Mutating a Minibinder Against a Burkholderiaceae DNA-Binding Protein

The binder covered a stretch of β-strands and neighboring loops on its target, a DNA-binding protein from Burkholderiaceae. Hydrophobic side chains lay there among polar groups and exposed backbone. All structures and binding outcomes described here were computed, and none was measured.

Target sequence: MIFHVYQCADCQLTLFPERYFCPACGGMHWRAMEAGVGTIEQITRLFSRAEAPENEPLVLATVRTEPEAWVVAQLEGTMARGERVRLQMLDDGKVMAVRA

Starting binder, a helical protein of 87 residues: MEEERFEEYVREIVEELSEEFEEMDADEIDEKMMRLFEERGVEVDERVLLAVLIFQQLFMQKLIDTPEEAAEVALDLLKQLFESENQ

Co-folded model of the target and the binder:
């Protein structure tokens, strides 16, 4: 399934995930847009207290998609800012990014 | 607004929301966070909106165990968006 982002028909704010009201203008009309490829903009690490201390931290990124939306995804493998990735949404709502 | 002051507001807002997030949907998180910024005299501009969107995604994906970690991760993910400002 191709990853989608959502554009408000009233003010053109494009975002993820889908929601009922646009946070910028209050509009309720959305256009789903294919956005399966993006660029890593920022990377950070998340240390989960629920996981064993010896597990590797999750690596998270903001990914700027085309069309532009800012998506938080887990990175698979070692990657850097500026690299291209493909986005996949898992059935639990988590988003994974893999090298394109 | 200075990055350090923005960071303090984000931390405060996240802490105030910490017990409620698991019961809130995306629209409720959007509305509550923006309201908390406005209560502090912060106009909801593009920067604030992006912070709300990033933070919401962390919680909706159930990635964060504590609100303190959530705030720091969100701020890290936003930090380089302000590269044109002083560190």
């Amino acid at each position: 399934m191709i990853f989608h982002v959502y554009q408000c028909a009233d003010c053109q704010l494009t975002l993820f995930p889908e929601r009922y009201f646009c946070p910028a203008c209050g509009g309720m009309h959305w256009r789903a847009m294919e956005a399966g490829v993006g660029t890593i903009e920022q990377i950070t690490r998340l240390f989960s207290r629920a996981e064993a201390p010896e597990n590797e931290p999750l690596v998270l990124a903001t990914v700027r998609t085309e069309p532009e939306a800012w998506v938080v995804a887990q990175l698979e493998g070692t990657m850097a800012r500026g690299e291209r990735v493909r986005l996949q949404m898992l059935d639990d709502g988590k988003v994974m990014a893999v090298r394109a | 607004m200075e990055e350090e002051r923005f960071e303090e507001y984000v931390r405060e807002i996240v802490e105030e929301l910490s017990e409620e997030f698991e019961e809130m949907d995306a629209d409720e998180i959007d509305e509550k966070m923006m309201r908390l910024f406005e209560e502090r005299g912060v106009e909801v501009d593009e920067r604030v909106l992006l912070a709300v969107l990033i933070f919401q995604q962390l919680f909706m994906q159930k990635l964060i165990d504590t609100p303190e970690e959530a705030a720091e991760v969100a701020l890290d993910l936003l930090k380089q968006l302000f590269e044109s400002e002083n560190q």

Each variant carried mutations in the binder and was compared with the parent sequence, meaning the best design up to that point.

The L53I/Q61Y variant was predicted to be a much weaker binder than the parent sequence. Both mutations lay in helix 3, where I53 still touched target L15. Y61 kept glutamine's hydrogen bonds to the backbone of target V72 and V95, but its ring packed against target L58 and L60 instead of V95. Preserving those bonds was evidently not enough, and the parent was retained.

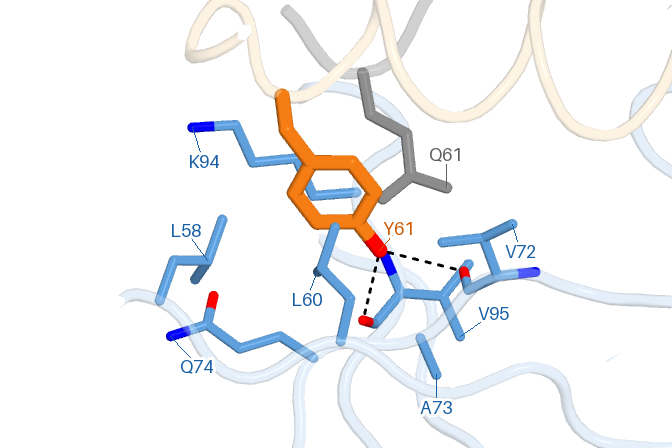
Q61Y near target L58, L60, V72 and V95, with the old side chain gray, the new one orange and target residues blue. The close-ups each come from a single predicted structure, whose polar contacts are dashed; only those that persist from model to model count as bonds in the text.

The Q56H/D65E variant outperformed the parent sequence in the predictions. In helix 3, H56 preserved the hydrogen bond to target R19 and added packing against target P17 and R19, as a flat ring can. In the following loop, E65 exchanged aspartate's hydrogen bonds to target S48 and R49 for packing. Either mutation could have supplied the gain, and both were carried forward.

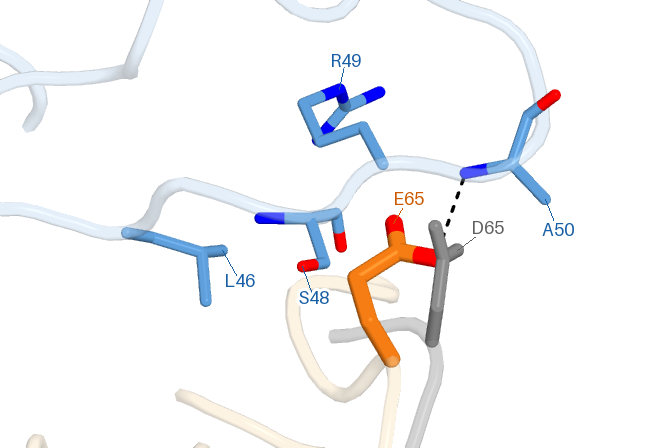
D65E beside target S48 and R49.

Applied to this new parent, D76Q/Q80T was predicted to be detrimental to binding. D76, in helix 4, had hydrogen-bonded to target T44, whereas the longer Q76 only grazed it. T80, in the next loop, bonded to target Q42 and R81, which apparently did not compensate. The pair was dropped.

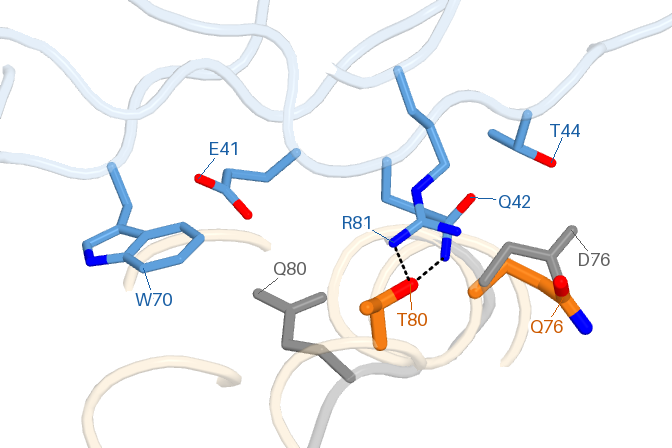
D76Q and Q80T near target Q42, T44 and R81.

The L53A/L81I variant was computed to be a better binder than the parent sequence. A53 gave up leucine's contact with target L15. In helix 5, however, L81 had lacked a steady contact, and the β-branched I81 settled against target Q42, T62 and W70. This packing plausibly contributed, although neither mutation was tested alone. The variant became the parent.

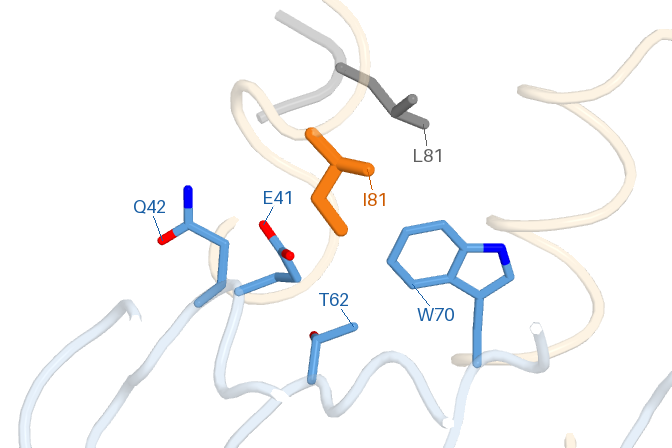
L81I near target Q42, T62 and W70, with the old binder laid onto the new pose.

In the modelled complex, the I64V/S84R variant bound less favorably than the parent sequence. Loop position 64 had no steady target contact before or after, and R84, in helix 5, merely brushed target E41. Binder I81 lost its packing on target Q42, but the contacts offered no clear explanation. The parent stood.

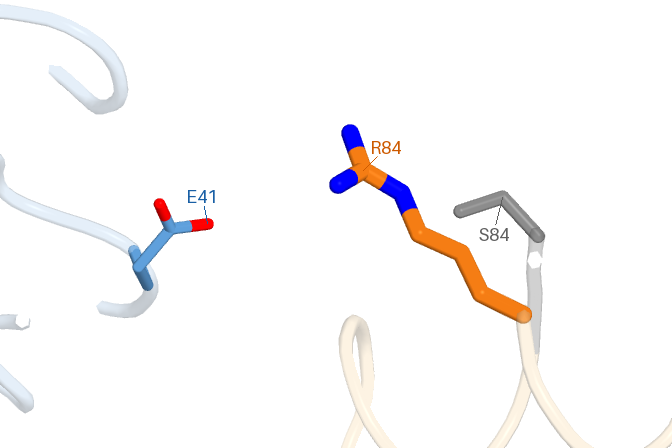
S84R near target E41.

Introducing L63F/L77M was a predicted setback for binding. Loop residue L63 had rested on target L46 and L60; the larger phenylalanine left L46 and spread toward target L58, Q74 and K94. In helix 4, the flexible M77 lost leucine's contacts with target A61 and T62. Neither mutation was kept.

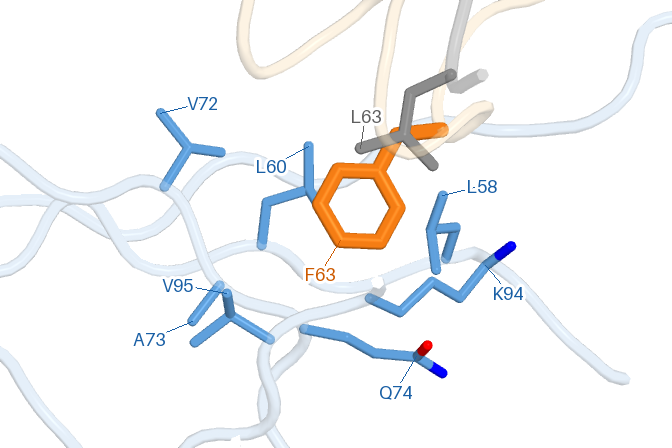
L63F among target L58, L60, Q74 and K94.

Set against the parent sequence, the L63F/S84R variant was predicted to be a far weaker binder and was discarded. F63 again traded target L46 for a broader patch, while R84, like serine, found no steady partner. The wider reach of an aromatic ring had again brought no net benefit.

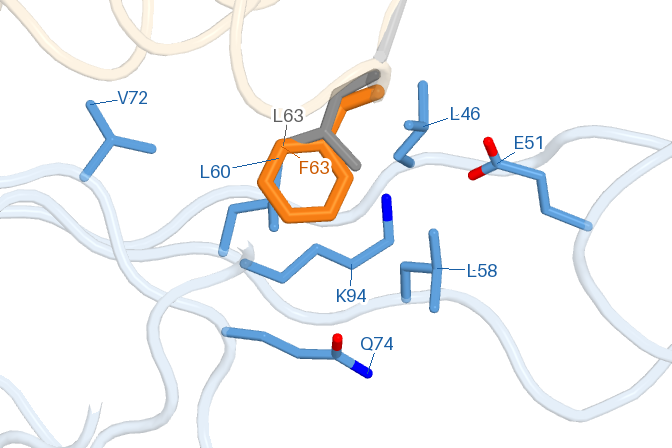
L63F with target L46, L58, L60 and K94.

The Q57W/I81D variant greatly underperformed the parent sequence in the calculations and was rejected. The amide of Q57, in helix 3, had hydrogen-bonded to the backbone of target F16, W70 and V72. Tryptophan, which can donate a hydrogen bond but has no acceptor oxygen, kept only the link to V72. D81 abandoned isoleucine's packing and placed a negative charge near target E41. Both changes were plausible liabilities.

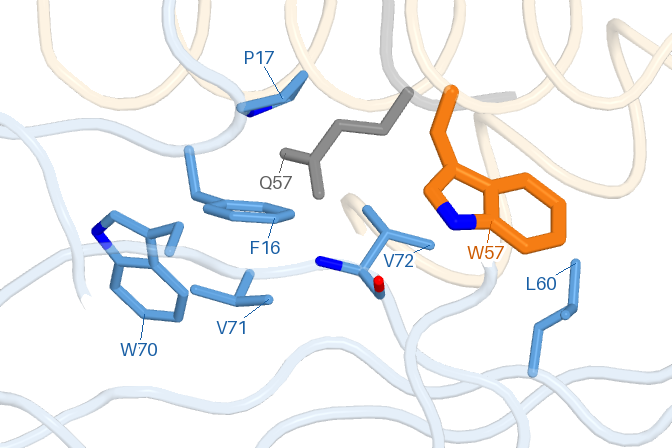
Q57W near target F16, W70 and V72.

The combination L77M/Q80E was predicted to be strongly detrimental to binding. Glutamine had scarcely reached target R81, and E80 formed a salt bridge with it, but M77 again lost target A61 and T62. Exposed salt bridges often gain little because water competes for the charges, which may be why this one could not rescue the variant. The parent was unchanged.

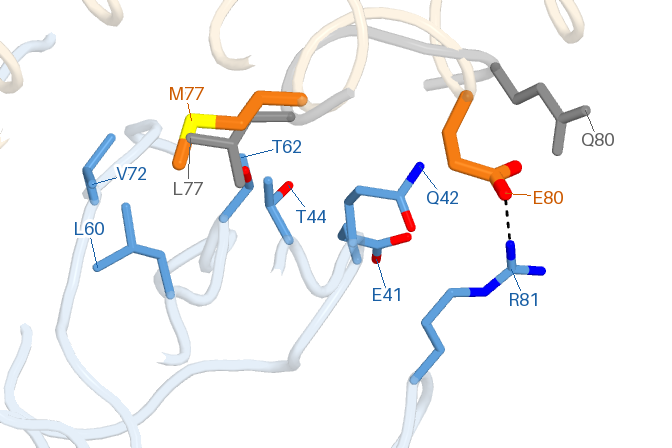
L77M and Q80E near target L60, T62 and R81.

The D27N/D30L variant was modelled as a far worse binder than the parent sequence, and was set aside. In helix 2, D27 had hydrogen-bonded to the backbone of target Y20 and F21, and D30 had formed a salt bridge with target R19. N27 made no lasting contact, and L30 could only lean against R19. This loop of the target appeared to favor acidic partners.

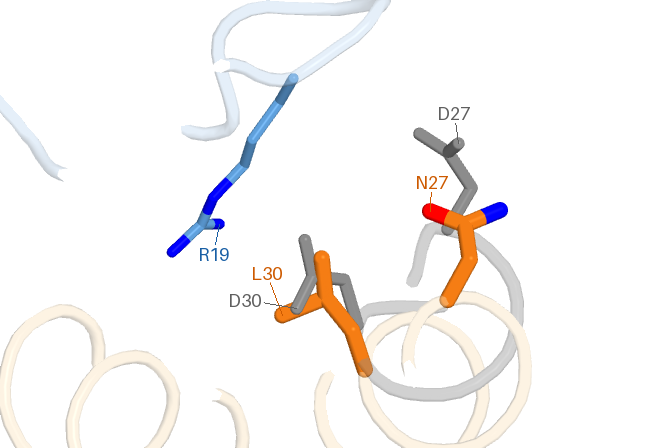
D27N and D30L near target R19, with the old binder laid onto the new pose.

In the simulated complex, the D27L/I54P variant bound much less favorably than the parent sequence, which remained in place. The binder's pose shifted. L27 touched target Y20 but could not replace aspartate's hydrogen bonds. P54 lost isoleucine's packing on target V72 and, lacking a backbone NH, may have distorted helix 3.

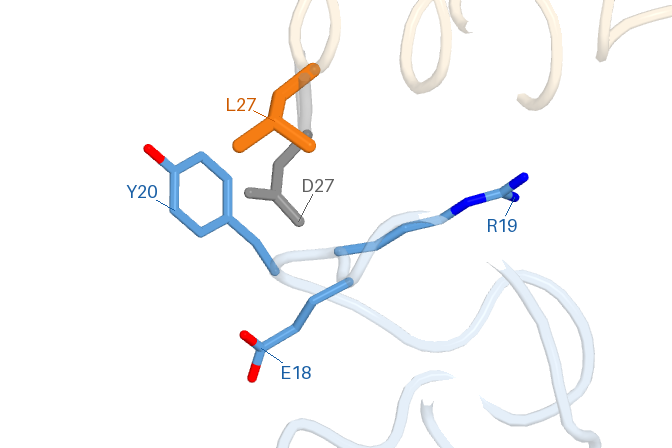
D27L near target R19 and Y20, with the old binder laid onto the new pose.

Introducing I54R/L58H was a large predicted setback, and the pair was not adopted. In helix 3, I54 had packed against target V72, while binder L58 lay at the fringe of target L60 and V72. The variant could not be placed on the target with confidence, so its contacts were unknown. Charged or polar groups probably suited this hydrophobic patch poorly.

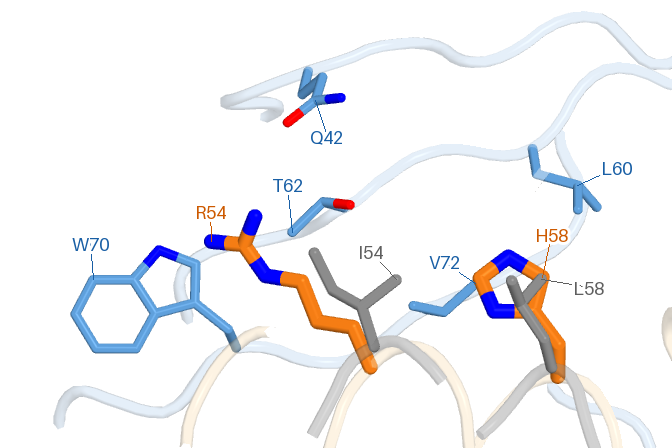
I54R and L58H near target L60, W70 and V72.

The H56Q/E65S variant was predicted to be a much weaker binder than the parent sequence, which was kept. The restored Q56 still hydrogen-bonded to target R19 but lacked histidine's packing on it and on target P17. The short S65 lost target S48. Glutamate had been close to the like-charged target E51, yet removing that charge did not offset the losses.

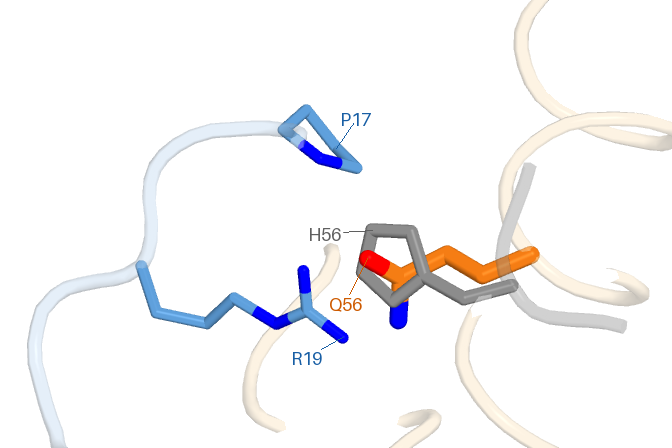
H56Q beside target P17 and R19.

The L49I/Q61I variant fell far short of the parent sequence in the predictions and was dropped. In helix 3, I49 stayed on target A24 but exchanged target L13 for P23. I61, with no polar side-chain group, lost glutamine's hydrogen bonds to the backbone of target V72 and V95 and made no steady contact, probably the greater cost.

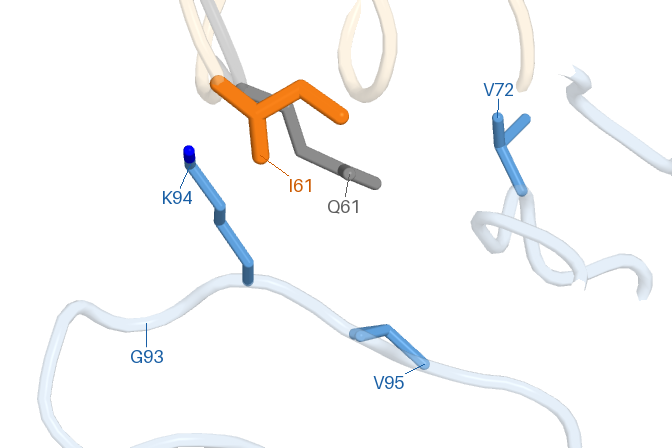
Q61I near target V72, K94 and V95.

Applied to the parent sequence, L63Y/F82Y was predicted to be highly detrimental and was rejected. Position 82, in helix 5, had no steady target contact with either ring. Y63 left target L46 and gained a hydrogen bond to target Q74, but nearby binder Q61 lost its bonds to the target backbone, suggesting that the bulky ring disturbed its neighbor.

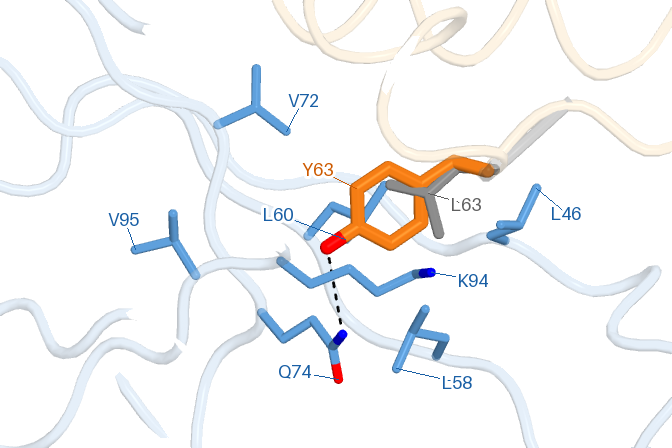
L63Y among target L46, L60, Q74 and K94.

The L63N/D76T variant was computed to be a far worse binder than the parent sequence. The small, polar N63 retained target L60 but lost L46, as the aromatic replacements had. T76, like glutamine earlier, failed to preserve aspartate's hydrogen bond to target T44. Neither mutation was carried forward.

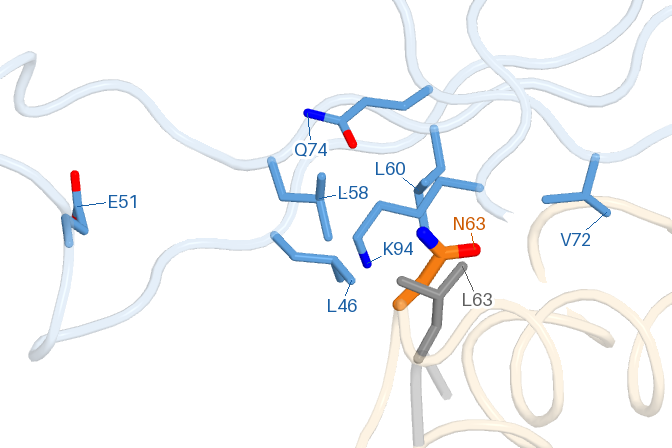
L63N near target L46 and L60.

The best design overall therefore carried L53A, Q56H, D65E and L81I. It was predicted to bind far better than the starting binder, through a confidently modelled interface.

Final sequence: MEEERFEEYVREIVEELSEEFEEMDADEIDEKMMRLFEERGVEVDERVLLAVAIFHQLFMQKLIETPEEAAEVALDLLKQIFESENQ

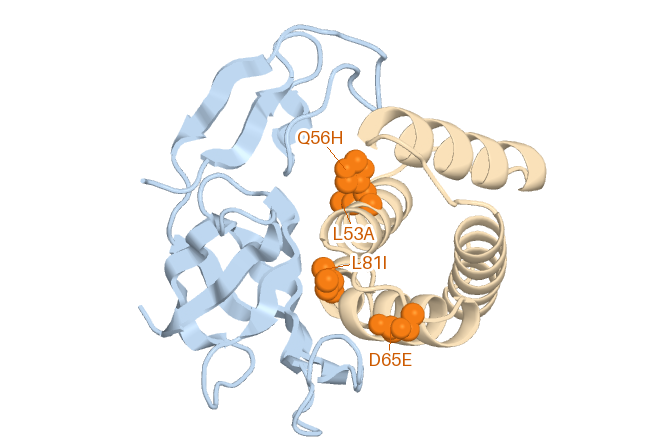
The final complex, with the target pale blue, the binder pale orange and the side chains that differ from the start as orange spheres.

Because the mutations came in pairs, the preferences at individual positions remained inferences. The predictions favored glutamines at binder positions 57 and 61 to hydrogen-bond with the target backbone around V72. They favored aspartates at 27 and 30 against the target's R19–F21 loop, and another at 76 against target T44. Histidine at 56, packing on target P17 and R19, was favored together with glutamate at 65.

Around these polar contacts, the predictions favored medium-sized aliphatic side chains: binder I54 on target V72, L63 between target L46 and L60, L77 against target L60, A61 and T62, and I81 against target W70, with alanine sufficient at binder position 53. They argued against aromatic rings at binder positions 57, 61 and 63, proline or arginine at 54, an acid at 81, and the loss of the aspartates in helix 2.